User: The target is a bacterial putative pre-16S rRNA nuclease.

Target sequence: MSIVLGIDVGDVRVGLALSDEQRKVATPYKTVQKSQGNAEKEILTLIEQRGIDTLVVGLPLNAKGEKTEQCQKVEAFCLRLQKRASITIHFVDEHLTSEAAKERLGLSGAKAQAAHKKGLIDSVAASIILQEYLDSIR

Starting minibinder: QPFRRMSEERIERIARIAARALDKAIGGDEEEYFRRMVKALRETPPGLSPKDAVSFMFSRVLSQ

Computed backbone of the complex, before any changes:
């Protein structure tokens, strides 16, 4: 089987993760900047180079399980990829953390924002999303 | 399942992924990272997104 690509689509950055060839284990791969189509270019290159035919993408639902405006942006990103590559996309539903919970955990301040800029968080998040899919198909 | 706390299996899975990634990125002790991340996640409210769970675990490990 080909390896699976996991994707966490953010506003500024896109986190990437890859599976092993047995589709059992997800590993963080890298984080790419979204600006000027760079993320799409890198993903399409990776798809071609690794023979990827399956993507797993996080879908950021609200706390009630409803689609958000961010979901529309994620879906539009995926459609742009599908226009240029023969891929199947699986969505994993994820729920956005409430602002109250973020404040309680200390995730809304400048320190939390600095941690998000490192990019490692994005690729690890993509790996978690991918691993949830891999666990579901066993 | 949206109303349940994370299972121990999921907590350990998430923490292992994050601990390995942090160890690879900056070195250190993967098992110590793992133990601290598991402890942090056990104390979180349910419904944390993957990105926020990772951010929380990293902040607890790196701020010490």
């Amino acid at each position: 089987m080909s390896i699976v690509l996991g994707i966490d689509v953010g506003d500024v950055r896109v986190g990437l993760a890859l599976s092993d060839e047995q589709r059992k284990v997800a590993t963080p791969y890298k984080t790419v900047q979204k600006s000027q189509g760079n993320a799409e270019k890198e993903i399409l290159t990776l798809i071609e180079q690794r023979g990827i035919d399956t993507l797993v993408v996080g879908l950021p639902l609200n706390a009630k399980g409803e689609k958000t405006e961010q979901c529309q942006k994620v879906e539009a990103f995926c459609l742009r990829l599908q226009k240029r590559a023969s891929i199947t996309i699986h969505f994993v539903d994820e729920h956005l953390t409430s602002e109250a919970a973020k404040e309680r955990l200390g995730l809304s301040g400048a320190k939390a924002q600095a941690a998000h800029k490192k990019g490692l968080i994005d690729s690890v998040a993509a790996s978690i999303i991918l691993q949830e899919y891999l666990d579901s198909i066993r | 399942q949206p109303f349940r706390r994370m299972s121990e299996e999921r907590i350990e899975r998430i923490a292992r992924i994050a601990a390995r990634a942090l160890d690879k990125a900056i070195g250190g002790d993967e098992e110590e990272y793992f133990r601290r991340m598991v402890k942090a996640l056990r104390e979180t409210p349910p419904g944390l997104s993957p990105k926020d769970a990772v951010s929380f675990m990293f902040s607890r490990v790196l701020s010490q």

Advisor: Every structure here, and every gain, loss or lack of change in binding, is a computed estimate rather than a measurement.

User: Take the starting binder as the template, meaning the best design so far. Which way does the mutation I17S shift affinity?

Advisor: Downward; predicted affinity drops. I17, in the binder's first helix, rests against target P28, I128 and Q131. Serine reaches only P28, and binder R10 also loses its salt bridge to target E132. A small polar group probably leaves this largely nonpolar patch underfilled.

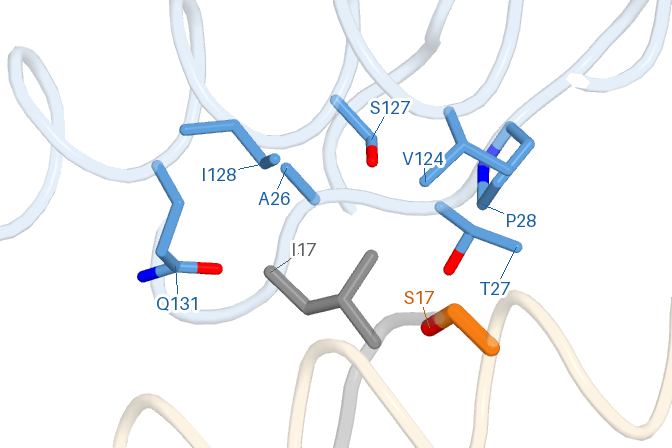
Close-up of I17S near target P28, I128 and Q131, with the old side chain gray, the new one orange and target residues blue. Dashes in these pictures mark polar contacts in a single prediction; a bond that most other predictions lack is treated as absent in the text.

User: True or false: compared with the template, R13H changes binding very little.

Advisor: False; predicted binding deteriorates sharply. In the first helix, R13 lies against target Q131 and forms a salt bridge with D135, despite the target's positive R138 nearby. Histidine, shorter and mostly uncharged, only grazes target V25, A26 and Q131. The lost charge pair is a likely cause.

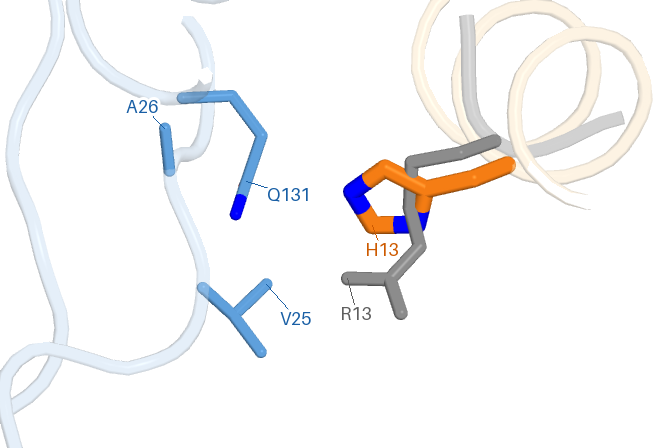
R13H near target V25, A26 and Q131, with the old binder laid onto the new pose.

User: Tell me if I14T, P50R and F58E together compromise binding.

Advisor: Yes, severely, according to the prediction. In the template, I14 meets target I128, while the third helix sets P50 against target E94, I128 and I129, and F58 against L120 and I121. This candidate cannot be placed reliably, so its contacts are unknown. Adding polarity at mostly hydrophobic sites may be costly, but no single mutation can be blamed.

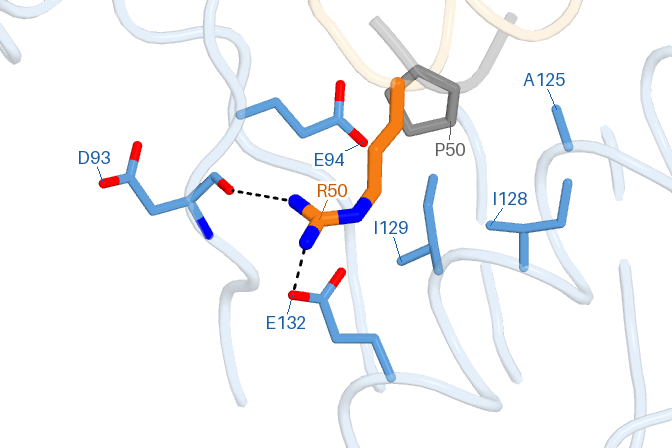
P50R with target E94, I128, I129 and E132.

User: Predict how A18L, D52Y and S55D together shift affinity.

Advisor: Steeply downward in the model. In the third helix, D52 hydrogen-bonds to target T97 and touches L107, while S55 skims L107 and I121. A18, in the first helix, brushes target V124. No dependable binding geometry emerges, so crowding, or a new charge beside nonpolar residues, is only a guess.

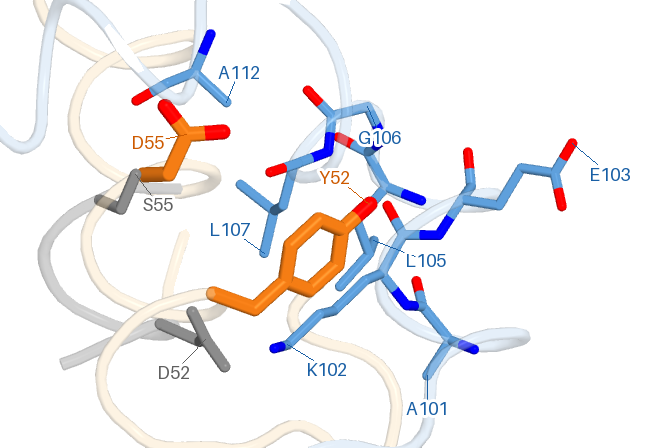
D52Y and S55D laid onto the earlier design's pose, near target K102, L105 and L107.

User: True or false: combining R10H, P50R and S55L makes little difference.

Advisor: False; binding is predicted to weaken. R50 forms salt bridges with target E94 and E132, and L55 nestles against target L107, A112, H116 and I121. However, H10 gives up the first helix's salt bridge to E132 and touches target Q131 instead. Binder I17 also loses Q131, and F56 loses target L105. The new contacts apparently fail to offset the losses.

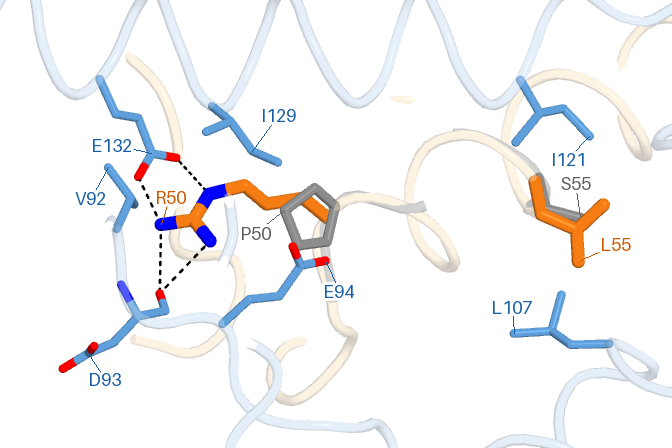
P50R and S55L with target E94, L107, I121 and E132.

User: Does L48F compromise binding?

Advisor: Yes, the prediction is weaker binding. L48, in the loop before the third helix, sits against target T97 and L105. Phenylalanine keeps both and reaches L107, but binder D52 loses L107 and P50 loses target I129. The ring may unsettle its neighbors in this setting, even though D52 gains a salt bridge to target K102.

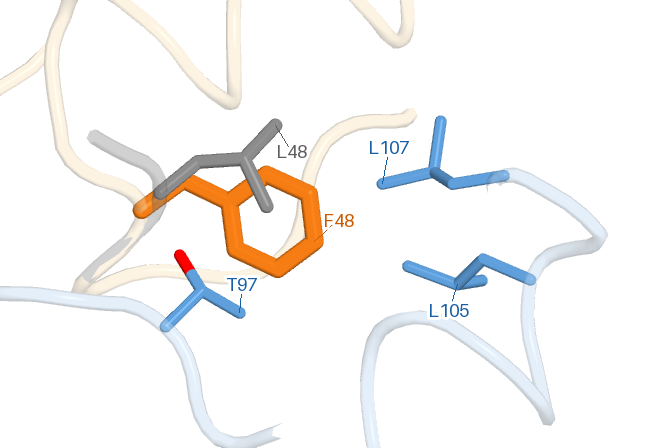
L48F with target T97, L105 and L107.

User: Where does affinity go with A18W, A21F and L48S?

Advisor: Far down, by this estimate, and the candidate's position on the target is uncertain. In the template's first helix, A18 lightly touches target V124, and A21 skims P28, L120 and V124. Large rings may not fit there, while serine removes the nonpolar bulk that L48 offers target L105. These effects cannot be separated.

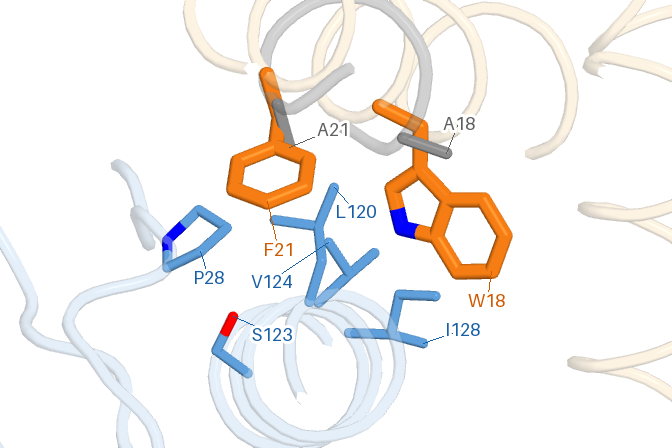
A21F and A18W laid onto the earlier design's pose, near target P28, L120 and V124.

User: True or false: L48F, D52Y and F58Y together barely change binding.

Advisor: True; computed binding is about the same, and the template stays. F48 keeps target T97 and L105, and Y58 keeps L120 and I121. Y52 still touches T97, but hydrogen-bonds to target K102 instead and leaves L107. Since L48F alone does worse, the other mutations seem to compensate. Aspartate is evidently not essential at binder position 52.

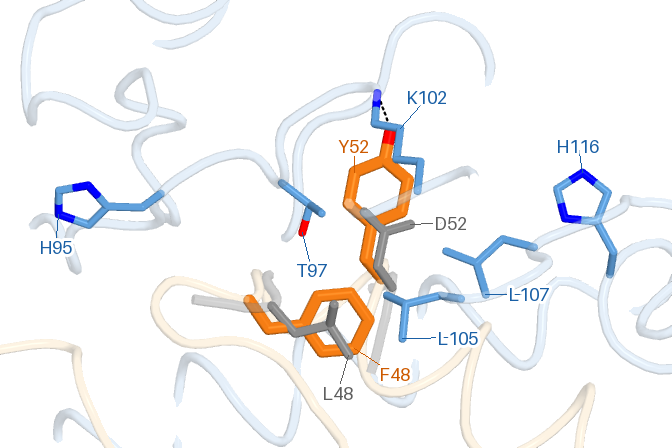
D52Y and L48F with target T97, K102 and L105.

User: Tell me whether I14H, L22Y and F58R compromise binding.

Advisor: Yes, the predicted loss is large. In the template, I14 covers target I128, F58 covers L120 and I121, and L22 in the first helix just reaches L120. The model finds no trustworthy arrangement for this candidate. As with the earlier combination containing I14T and F58E, polar replacements plausibly suit these greasy surfaces poorly.

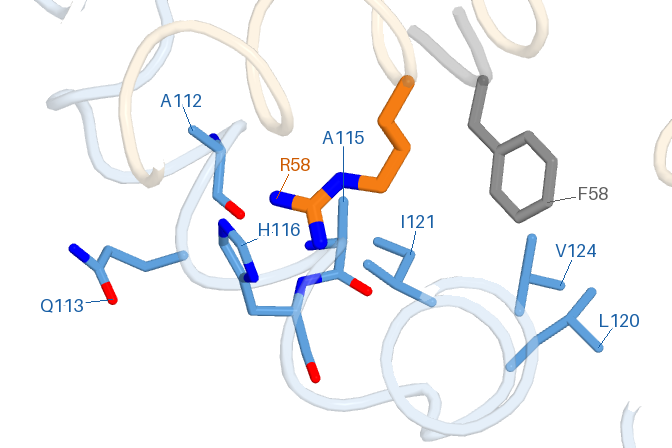
F58R laid onto the earlier design's pose, near target L120, I121 and V124.

User: In which direction does D52E move affinity?

Advisor: Downward; affinity likely drops. Glutamate preserves aspartate's contacts with target T97 and L107, adding L96 and a hydrogen bond to the T97 backbone. Yet binder R13 and I17 both lose target Q131. The local contacts don't explain the decline, though a shift in how the first helix sits might.

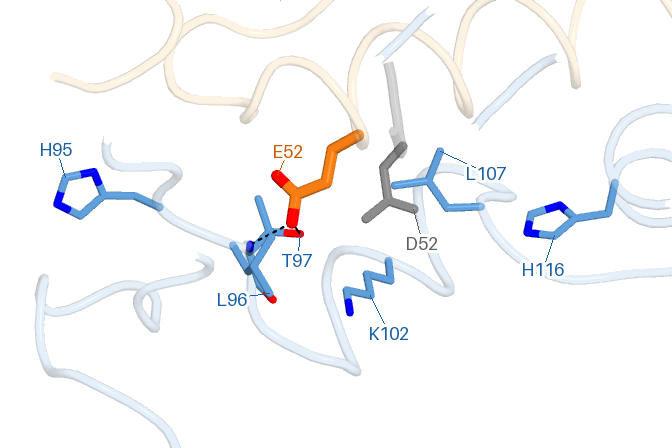
D52E with target L96, T97 and L107.

User: True or false: K51R has almost no effect on binding.

Advisor: False; modelled binding deteriorates. K51, in the third helix, forms salt bridges with target D8 and D122 and leans on H116. Arginine keeps the bridges but loses H116 and comes close to the target's own R13, which may repel it. Binder I17 loses target Q131 too.

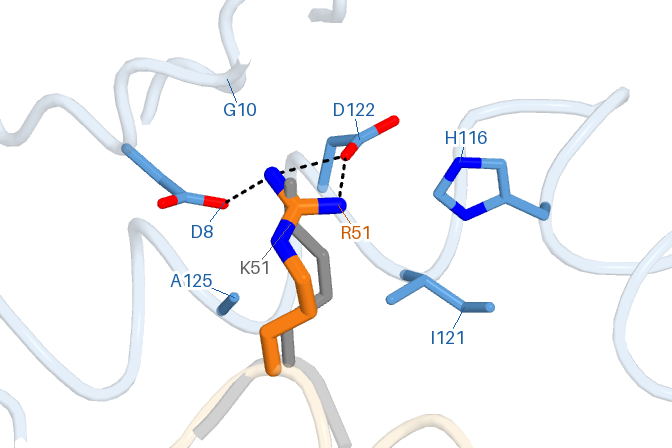
K51R with target D8, H116 and D122.

User: Is binding compromised by L22Y?

Advisor: Yes, it is expected to weaken. Tyrosine makes firmer contact with target L120 than leucine does, but binder I17 loses target Q131 and P50 loses I129. The larger ring may improve its own fit while nudging the rest of the binder.

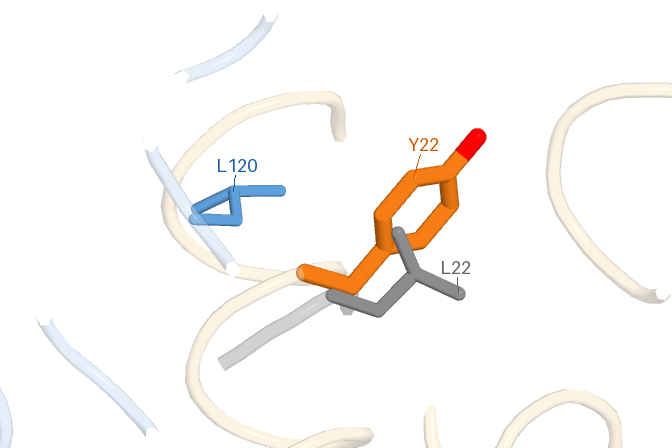
L22Y beside target L120.

User: Predict the direction for D52A, F58L and R60E together.

Advisor: Sharply downward; affinity likely falls a long way. A52 cannot make aspartate's hydrogen bond to target T97, and L58 keeps target I121 but loses L120. Binder P50 also loses target E94 and I129. Position 60, in the third helix, has no lasting target contact with either side chain. Reduced coverage may explain the drop, though each mutation's share is unknown.

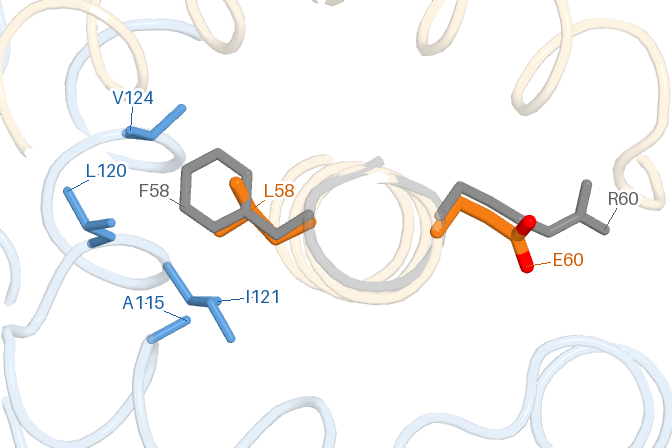
F58L and R60E with target L120, I121 and V124.

User: True or false: R13Y, A18F and P45I leave binding much as it is.

Advisor: False; predicted binding is much worse. Y13 hydrogen-bonds to target Q131 and the A26 backbone, but loses the salt bridge to D135, which binder R10 takes up while leaving target E132. F18 presses more closely on target V124, and I45 in the loop keeps proline's contact with target L105. Together with R13H, this suggests that arginine matters at position 13, although it is not isolated here.

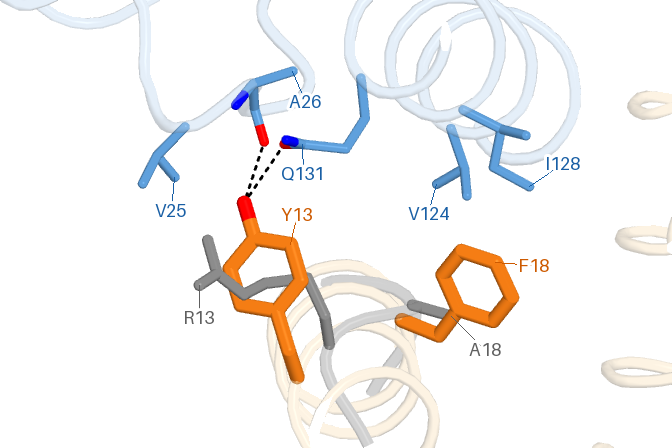
R13Y and A18F near target A26, V124 and Q131, with the old binder laid onto the new pose.

User: Tell me if K39E compromises binding.

Advisor: It doesn't; it is predicted to strengthen it, and this candidate becomes the template. Position 39, in the binder's second helix, makes no persistent target contact as lysine or glutamate. Binder R13 does settle against target D135, its salt-bridge partner. The charge reversal may act indirectly, but the contacts don't reveal how.

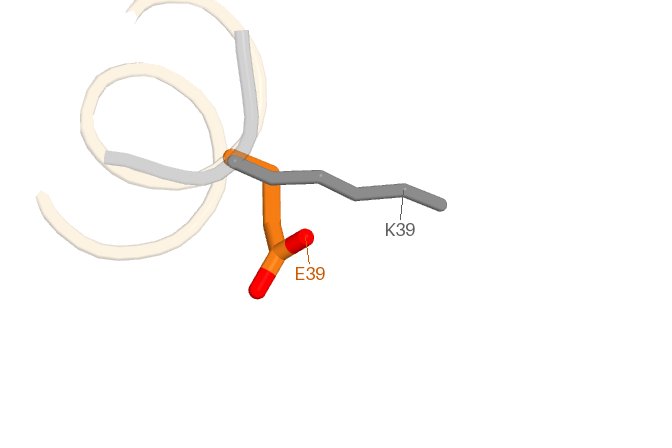
K39E, with no target residue close enough to be drawn.

User: Which way do I14M, P50A and V54A shift affinity from that template?

Advisor: Upward; affinity likely rises, and all three are carried forward. M14 retains isoleucine's contact with target I128. A50 keeps target A125, I128 and I129 and makes a backbone hydrogen bond to E94, plausibly using the amide hydrogen that proline lacks. In the third helix, A54 keeps target V124 but loses I121, while binder F58 gains V124. Binder S49 loses its hydrogen bonds to target T97. Smaller side chains may let the helix sit closer, but the gain belongs to the combination.

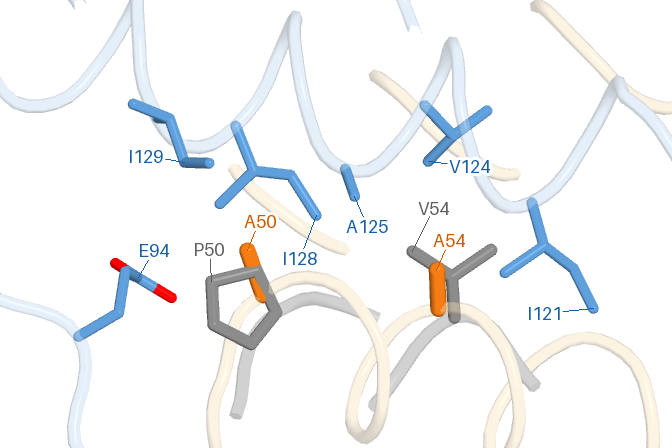
P50A and V54A with target E94, V124, I128 and I129.

User: Which design comes out best, and what does this target want?

Advisor: That last candidate, carrying I14M, K39E, P50A and V54A, has a confidently modelled interface and is predicted to bind better than the start.

Final sequence: QPFRRMSEERIERMARIAARALDKAIGGDEEEYFRRMVEALRETPPGLSAKDAASFMFSRVLSQ

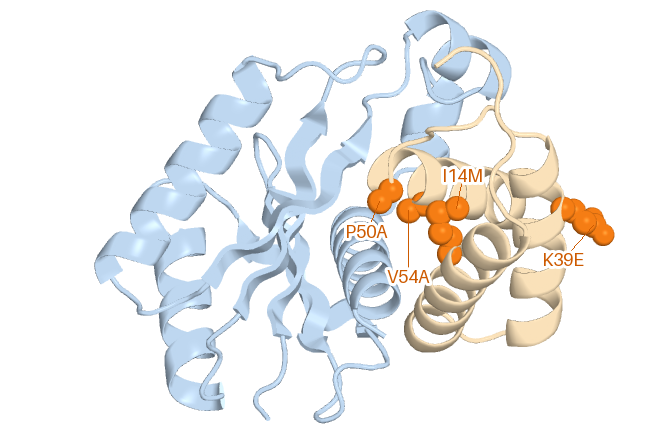
The final complex, with the target pale blue, the binder pale orange and side chains that differ from the start as orange spheres.

The predictions favor nonpolar cover for the target's hydrophobic surface: binder M14 and I17 over I128, an aromatic ring at 58 over L120, I121 and V124, and P45, L48 and F56 around L105. Alanines at binder 50 and 54 do well alongside M14, as does glutamate at 39, away from the interface.

They also favor positive partners for the target's acidic residues: binder R10 for E132, R13 for D135, and lysine rather than arginine at 51 for D8 and D122. Binder position 52 appears to suit a hydrogen-bonding side chain, with aspartate preferred to glutamate.

They disfavor serine at binder 17, histidine at 13, and combinations that make 14 and 58 polar or put bulk at 18. Extra local contacts are no guarantee of a predicted gain, especially when binder I17 slips away from target Q131.